How do you grip a protein surface where greasy side chains sit right beside polar ones? At this site on a helix-turn-helix transcriptional regulator from Leuconostoc, methionine, leucine and aromatic rings lie among serines, aspartates and glutamines. A binder has to cover the hydrocarbon while compensating any polar group that it deprives of water.

Here is the target: MSVTAERIQTLRQQKKLTQSELADLVGTTRVTIGRIERDINKPSIGMLSLIADALDTTMDYLQGKTNDSRPYKSMNDIVHSSFRPLYEQQSKIKRISNLFSTKSNNSVIDLDIKDIFDDENFNLLYNGNELTTDDVKKLNAFLHAYF

And here is our starting design, a minibinder of 92 residues: SREERFEKILQRKVKKALKFIAAYAKQIIKASVPERVSLLKDLIEGLEFIYKLSPTEKFKKLISLAKKALKNAEDSKKAKKLLKELIKIAKS

Predicted starting complex, target first:
Amino acid sequence: MSVTAERIQTLRQQKKLTQSELADLVGTTRVTIGRIERDINKPSIGMLSLIADALDTTMDYLQGKTNDSRPYKSMNDIVHSSFRPLYEQQSKIKRISNLFSTKSNNSVIDLDIKDIFDDENFNLLYNGNELTTDDVKKLNAFLHAYF
Amino acid sequence: SREERFEKILQRKVKKALKFIAAYAKQIIKASVPERVSLLKDLIEGLEFIYKLSPTEKFKKLISLAKKALKNAEDSKKAKKLLKELIKIAKS
């Protein structure tokens, strides 16, 4: 039995999760988890990443690259992996919102169009009409091709 | 809503962080004075960053206790007492 299969089963049992419960957390089937734990199937990198998150561990631990199962060794690890991305998303939204709520003093304001196009928190309108997901994809593809 | 999804993700991350903070504080209690200082600086910096996203009384208390423990890092009895209180609050 591989280190990956053994460590997934061990951590699942330590967290008192059934195979069905782990499958629900990952978004897969109990049969898939069972085959992975019996070393019948090798999980994809994407599947392994979701399993690591559900079991509060790392892909490196599940792959046998370390003996330390903890997902974090320092507060810097937690901040970098879990909180900085959320902070930057919130700050991007707040920065853009401030541009629209602040009266202009004839100052030049730098706006990165990518901040708006790539952010799911903005509804894009043209002429008062909401752009569809397809419209946004076409515009983004055009900008990529142009630049 | 997007705000509700963001808040749910944030609270899940906060819950995991609090479990780590409690374990980390136990590690700091056992550390030598030079290591304790280093770990406390890391803890305070991390807590202050999380506070930017989750400005709760719980994190305010955690930061205060960690800063007091850093000021008293060479007094192992006082630092240990402060860190034990920090653990209690992280688990509450």
């Amino acid at each position: 039995m591989s280190v990956t299969a053994e460590r997934i089963q061990t951590l699942r049992q330590q967290k008192k999760l059934t195979q069905s419960e782990l499958a629900d957390l990952v978004g897969t089937t109990r049969v898939t988890i069972g085959r992975i734990e019996r070393d019948i199937n090798k999980p994809s990198i994407g599947m392994l990443s979701l399993i690591a998150d559900a079991l509060d561990t790392t892909m490196d631990y599940l792959q046998g690259k370390t003996n330390d199962s903890r997902p974090y060794k320092s507060m810097n690890d937690i901040v970098h992996s879990s909180f900085r991305p959320l902070y930057e998303q919130q700050s991007k939204i707040k920065r853009i919102s401030n541009l629209f709520s602040t009266k202009s003093n004839n100052s030049v304001i730098d706006l990165d169009i990518k901040d708006i196009f790539d952010d799911e928190n903005f509804n894009l309108l043209y002429n008062g009409n909401e752009l569809t997901t397809d419209d946004v994809k076409k515009l983004n593809a055009f900008l990529h091709a142009y630049f | 809503s997007r705000e509700e999804r963001f808040e749910k993700i944030l609270q899940r991350k906060v819950k995991k962080a609090l479990k780590f903070i409690a374990a980390y504080a136990k590690q700091i209690i056992k550390a030598s004075v030079p290591e304790r200082v280093s770990l406390l600086k890391d803890l305070i910096e991390g807590l202050e960053f999380i506070y930017k996203l989750s400005p709760t009384e719980k994190f305010k208390k955690l930061i205060s206790l960690a800063k007091k423990a850093l000021k008293n890092a060479e007094d192992s009895k006082k630092a240990k007492k402060l860190l034990k209180e920090l653990i209690k609050i992280a688990k509450s």

Every structure and outcome we discuss is a computer prediction, with no laboratory measurement behind it.

The binder begins with two helices against the target. Along helix 1, F6 and I9 meet the target's L86, the middle turns cover its F83, and F20, I21 and Y24 gather around its M75. Helix 2 runs from that same methionine to the target's Y87. Each trial mutates the best design so far, which we call the baseline.

We begin with R2H/F20M. As a result of this pair, predicted affinity falls sharply. In the baseline, the binder's R2 has no steady partner, whereas its F20 lies against the target's Y72, K73, S74, M75 and I78. The mutant cannot be placed reliably on the target. Trading a broad ring for a flexible chain is the likelier cause, though the two mutations are not separated here.

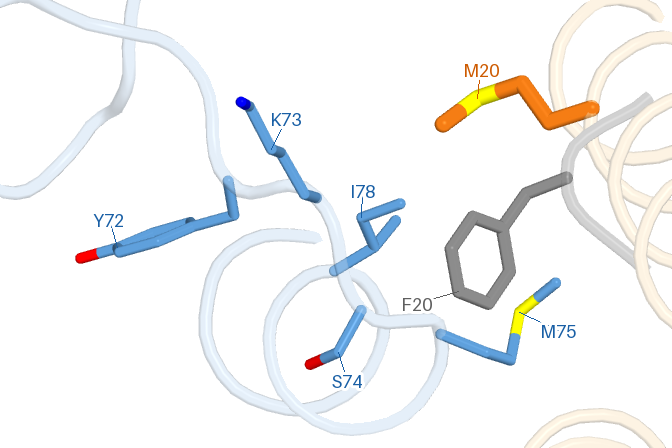
F20M beside target Y72, K73, S74, M75 and I78, with the old side chain in gray, the new one in orange and target residues in blue. These views use one predicted model apiece and draw its polar contacts as dashes; only those that persist from model to model count as bonds in the text.

Next, K13I/D42H/F49M is expected to weaken the complex greatly. Beforehand, the binder's K13 rests on target S82 and F83, and on helix 2 its D42 hydrogen-bonds to the backbone of target M75 and N76, while its F49 covers V79, F83, R84 and Y87. Afterwards no dependable arrangement emerges, so we cannot divide the blame.

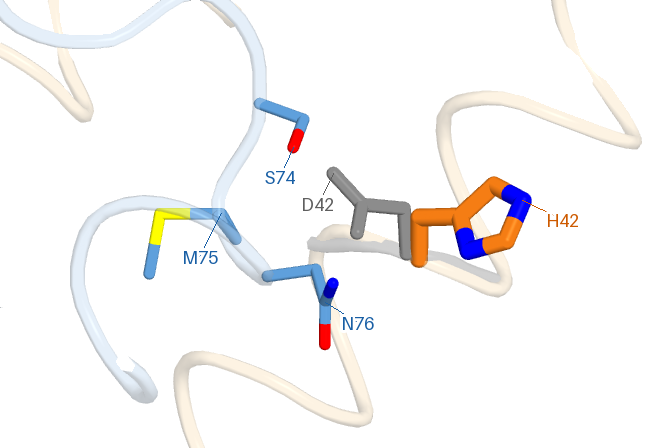
D42H near target S74, M75 and N76, with the variant laid onto the earlier design's pose.

Y24I/D42G makes the binder bind worse, by prediction. Isoleucine loses the tyrosine's contact with target S74 and M75, and glycine gives up the aspartate's backbone hydrogen bonds, only grazing M75. Elsewhere, binder R2 reaches target N121 and binder K13 forms a salt bridge with target D53, but these gains apparently cannot repay a looser hold around the methionine.

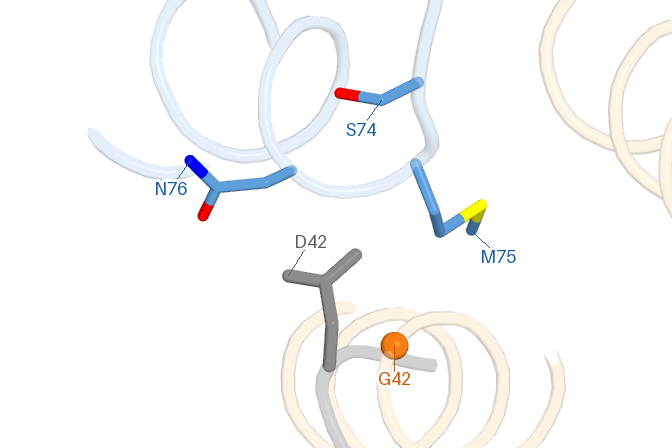
D42G with target S74, M75 and N76.

As a result of A17L, modelled affinity increases. The alanine, on helix 1, touches only the target's F83; leucine reaches M75 as well, plausibly filling the space between two hydrophobic side chains. Other contacts adjust: binder L10 and V14 leave F83, while binder E3, F6 and I9 pick up target S97, I93 and G46, respectively. We carry A17L into the baseline.

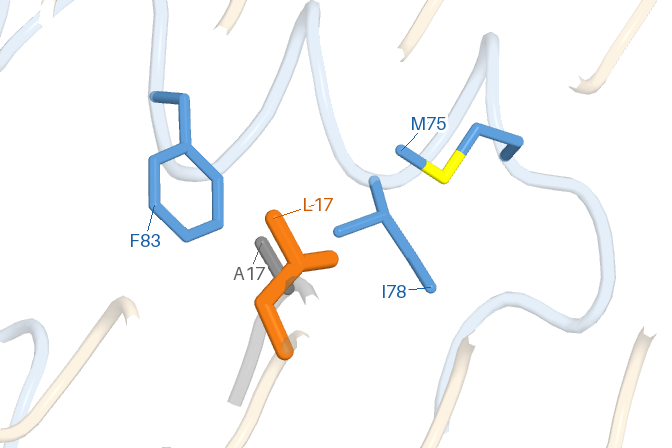
A17L with target M75, I78 and F83.

Now take K13G, which is expected to weaken the complex severely. In our new baseline, this lysine lies against the target's L50, F83 and L86, hydrogen-bonds to its S49 and forms a salt bridge with its D53. Lysine seems suited to such a mixed patch, with a hydrocarbon stem and a charged tip. Glycine offers neither and may also loosen the helix; the mutant finds no convincing placement.

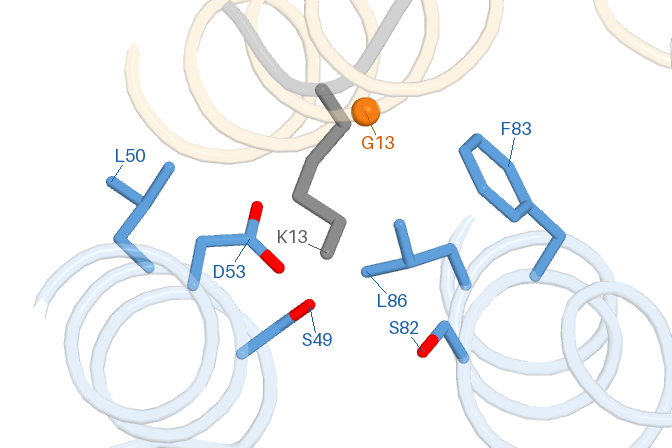
K13G near target S49, L50, D53, F83 and L86, with the variant laid onto the earlier design's pose.

On helix 2, G46K is predicted to make the binder bind much worse. The glycine only brushes target M75 and V79, whereas lysine presses on both and hydrogen-bonds to target N76. Farther off, however, binder E3 loses target S97, and binder F6 loses Q89 and I93. Perhaps a long side chain here disturbs how the helices sit, so that local gains carry a distant cost.

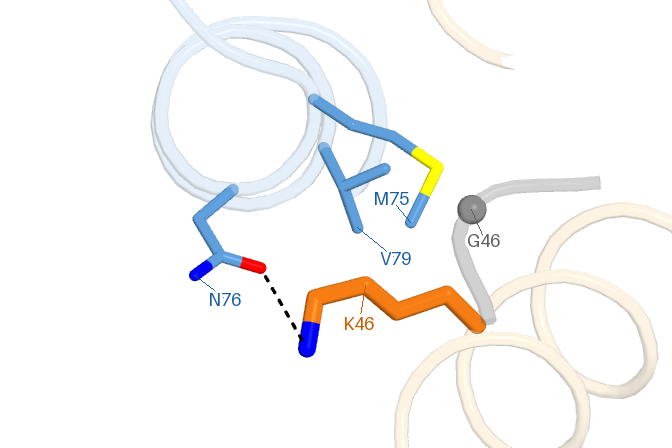
The binder's G46K with target M75, N76 and V79.

With F20I, computed affinity drops steeply. The phenylalanine spans target K73, S74, M75 and I78, but isoleucine hardly reaches M75 and I78. The binder's L17 and L47 also lose M75, although its Y24 gains it. Because this mutation comes alone, we can infer that the ring's reach and flat face matter beyond simple hydrophobicity.

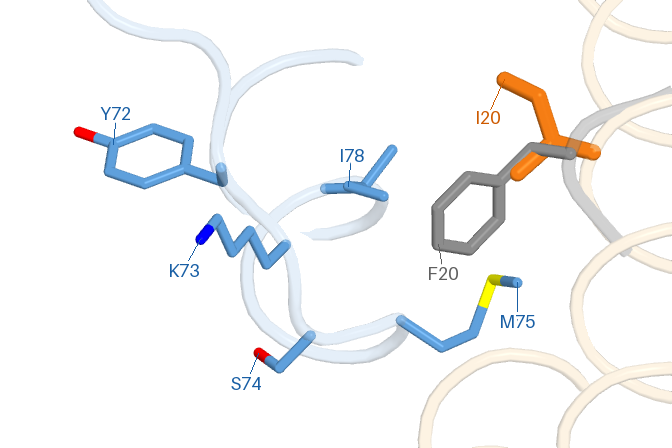
F20I with target Y72, K73, S74, M75 and I78.

The pair K16H/K52E is expected to strengthen the complex. Histidine on helix 1 sits against target D53, as the lysine did, and glutamate on helix 2 gives up a faint touch on target Y87 and Q90. Those contacts do not explain the improvement. Elsewhere, binder L10 regains target F83 and binder K13 hydrogen-bonds to target S82, while the binder's E3 and F6 lose some contacts. Both mutations join the baseline.

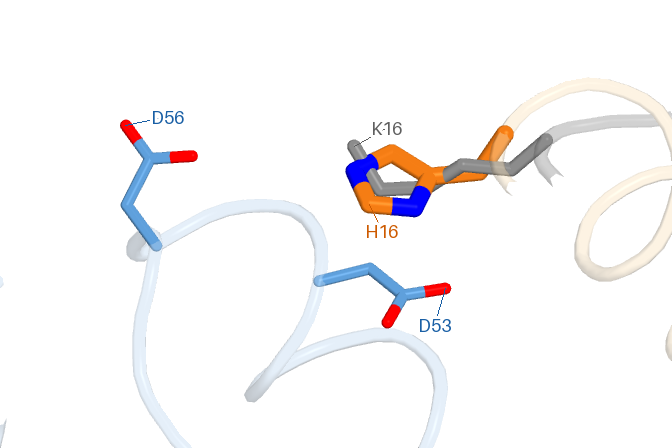
K16H with target D53 and D56.

I50S, in the prediction, makes the binder bind far worse. This helix 2 isoleucine rests on the target's V79 and F83; serine merely skims them and M75. A small hydroxyl side chain probably leaves that greasy surface poorly covered, even though binder V14 and L53 now reach F83.

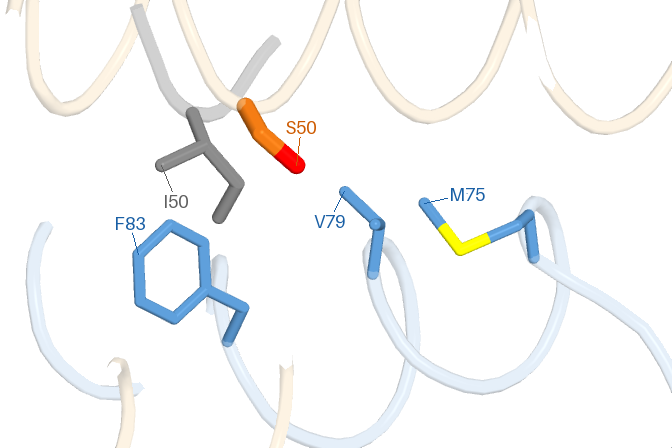
I50S with target M75, V79 and F83.

As a result of I9F/L17M/L47I, predicted affinity decreases greatly. Binder F9 keeps the isoleucine's partners, target G46, L50 and L86. But binder M17 exchanges target M75 for V79, and binder I47 loses M75 with nothing in return. The whole binder shifts. Either added bulk at position 9 or thinner packing around M75 could be responsible.

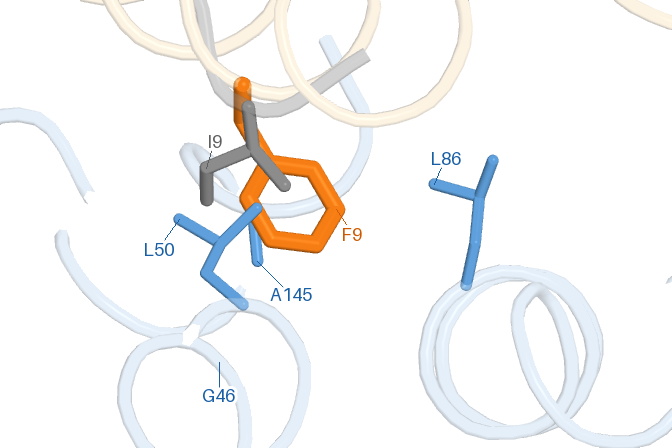
I9F near target G46, L50, L86 and A145, with the old binder laid onto the new pose.

S54N is expected to leave the complex about as stable as before. The serine, in a binder loop, makes only glancing contact with target Y87, and asparagine has no steady partner. There seems to be little at stake, and the baseline keeps its serine.

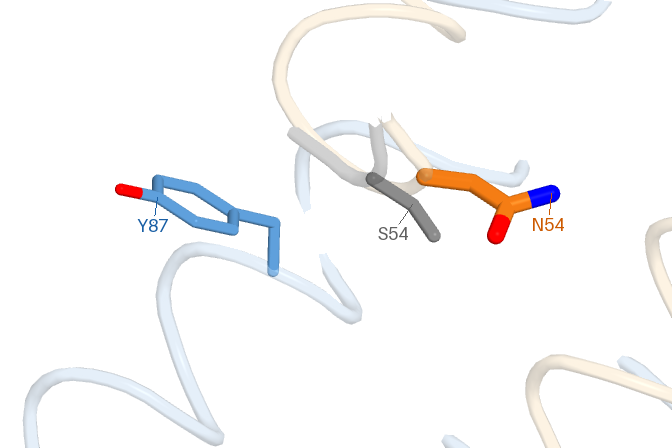
S54N with target Y87.

R2Y/L10I/S32D makes the binder bind better, as modelled. Near the start of helix 1, arginine scarcely reaches target I93, whereas tyrosine lies against both Q90 and I93. Binder I10 keeps target Y87 but releases F83, and loop position 32 has no steady contact before or after. The new ring is an attractive explanation, but it is not tested alone. All three mutations go forward.

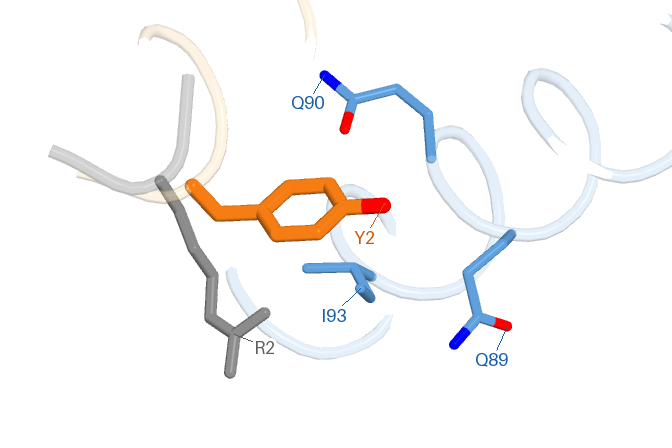
R2Y with target Q89, Q90 and I93.

Following K13H/F20Y, computed affinity falls a long way, and the binder has no trustworthy placement. Histidine is shorter than lysine and mostly neutral, so it may not sustain the bonds to target S49 and D53. Tyrosine adds a hydroxyl to a ring already settled against target K73, S74, M75 and I78. Either change could do the damage.

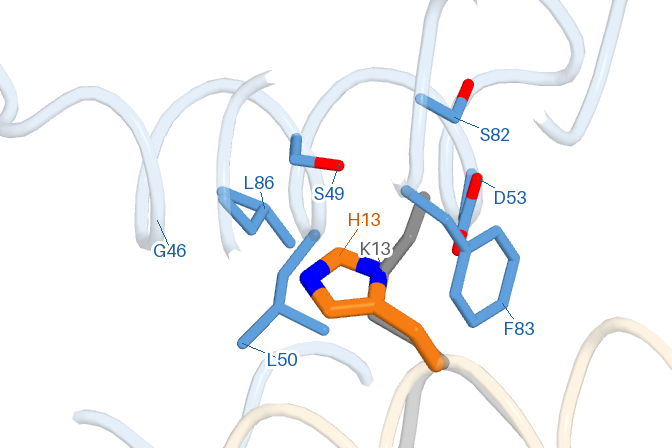
K13H near target S49, L50, D53, F83 and L86, with the variant laid onto the earlier design's pose.

We expect I21V/F49L, from the calculation, to leave the complex essentially unchanged. Valine still touches target M75, and leucine retains target V79 and H80 while losing R84. These binder positions appear to tolerate somewhat smaller hydrophobic side chains, at least together. The baseline stays as it is.

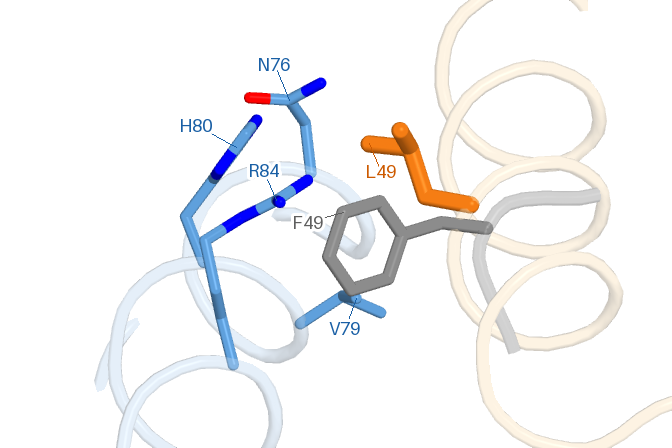
F49L with target N76, V79, H80 and R84.

K13Q/L43K is predicted to make the binder bind much worse. Glutamine can hydrogen-bond but cannot replace the salt bridge to target D53, and the new lysine on helix 2 puts a charge where leucine met target M75. Both are plausible liabilities, and the modelled complex is too uncertain to distinguish them.

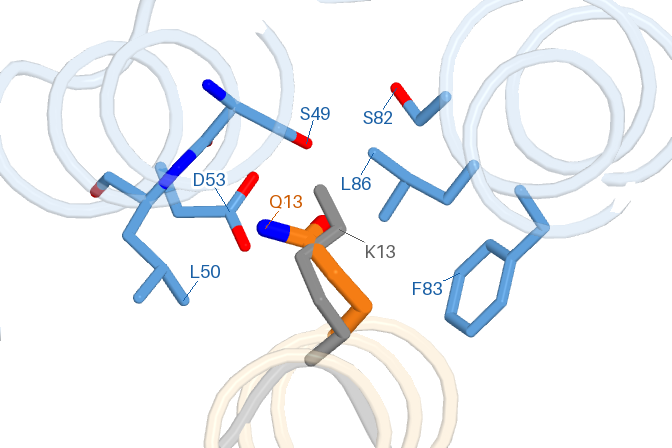
K13Q near target S49, L50, D53, F83 and L86, with the variant laid onto the earlier design's pose.

As a result of E3R/F6L/D42N, predicted affinity plunges, again without a reliable structure. In the baseline, binder E3 only brushes target Q90 and K94, binder F6 covers L86, Y87 and Q90, and binder D42 bonds to the backbone of M75 and N76. Leucine offers less surface than the ring, and neutral asparagine may accept those hydrogen bonds less strongly, but neither effect is isolated.

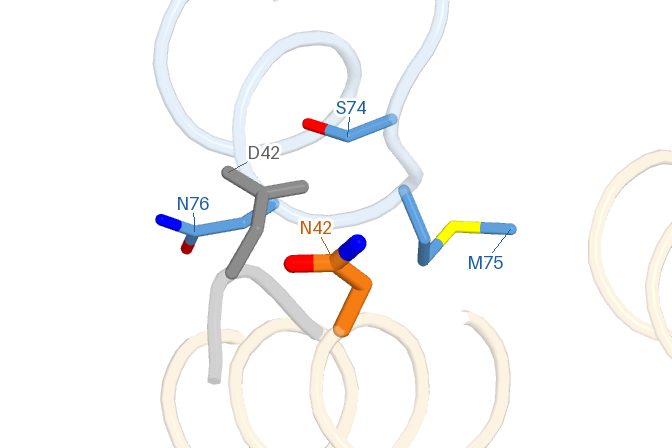
D42N with target S74, M75 and N76.

F6Y is expected to weaken the complex greatly. Tyrosine keeps the phenylalanine's contacts with target L86 and Q90 but loses Y87. The added hydroxyl may be awkward to accommodate there, although so modest a change in contacts does not fully explain so large a penalty.

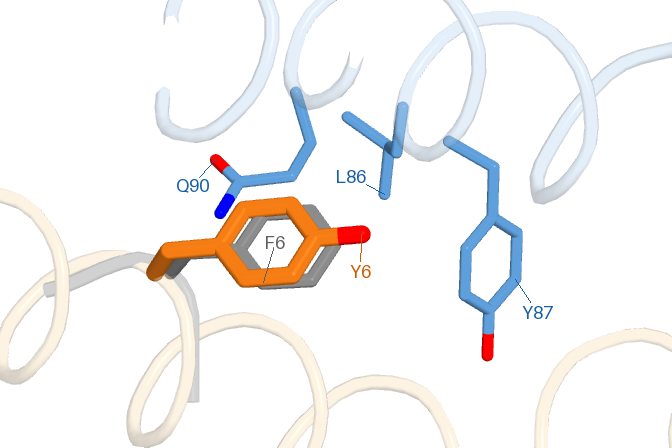
F6Y with target L86, Y87 and Q90.

The best design overall therefore carries R2Y/L10I/K16H/A17L/S32D/K52E. Its interface is confidently modelled, and it is predicted to bind far better than the starting design.

Here is its sequence: SYEERFEKIIQRKVKHLLKFIAAYAKQIIKADVPERVSLLKDLIEGLEFIYELSPTEKFKKLISLAKKALKNAEDSKKAKKLLKELIKIAKS

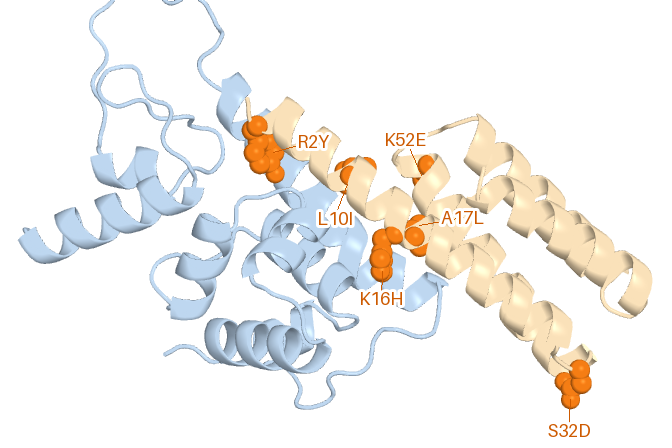
The whole final complex, with the target in pale blue, the binder in pale orange and side chains that differ from the start as orange spheres.

So what does this target want? The predictions favor hydrophobic cover over its M75, I78, V79 and F83. On the binder, that means leucine at 17 to span M75 and F83, phenylalanine at 20, and isoleucine at 50, with I21, Y24, L43 and L47 surrounding the methionine. Toward the start of helix 1, they favor phenylalanine at 6 against target L86, Y87 and Q90. Tyrosine at 2 extends that surface to target I93, though its benefit is seen only alongside other mutations.

For the polar groups, the predictions favor lysine at binder position 13, reaching target S49 and D53, and aspartate at 42, facing the backbone of target M75 and N76. Every variant that replaces either fares worse, although only the lysine is replaced on its own. Binder positions 21, 49 and 54 allow some conservative change. What they advise against is lengthening the binder's G46 to lysine, adding a hydroxyl to its F6, or trimming the side chains at 13, 20 and 50 that reach across this mixed surface.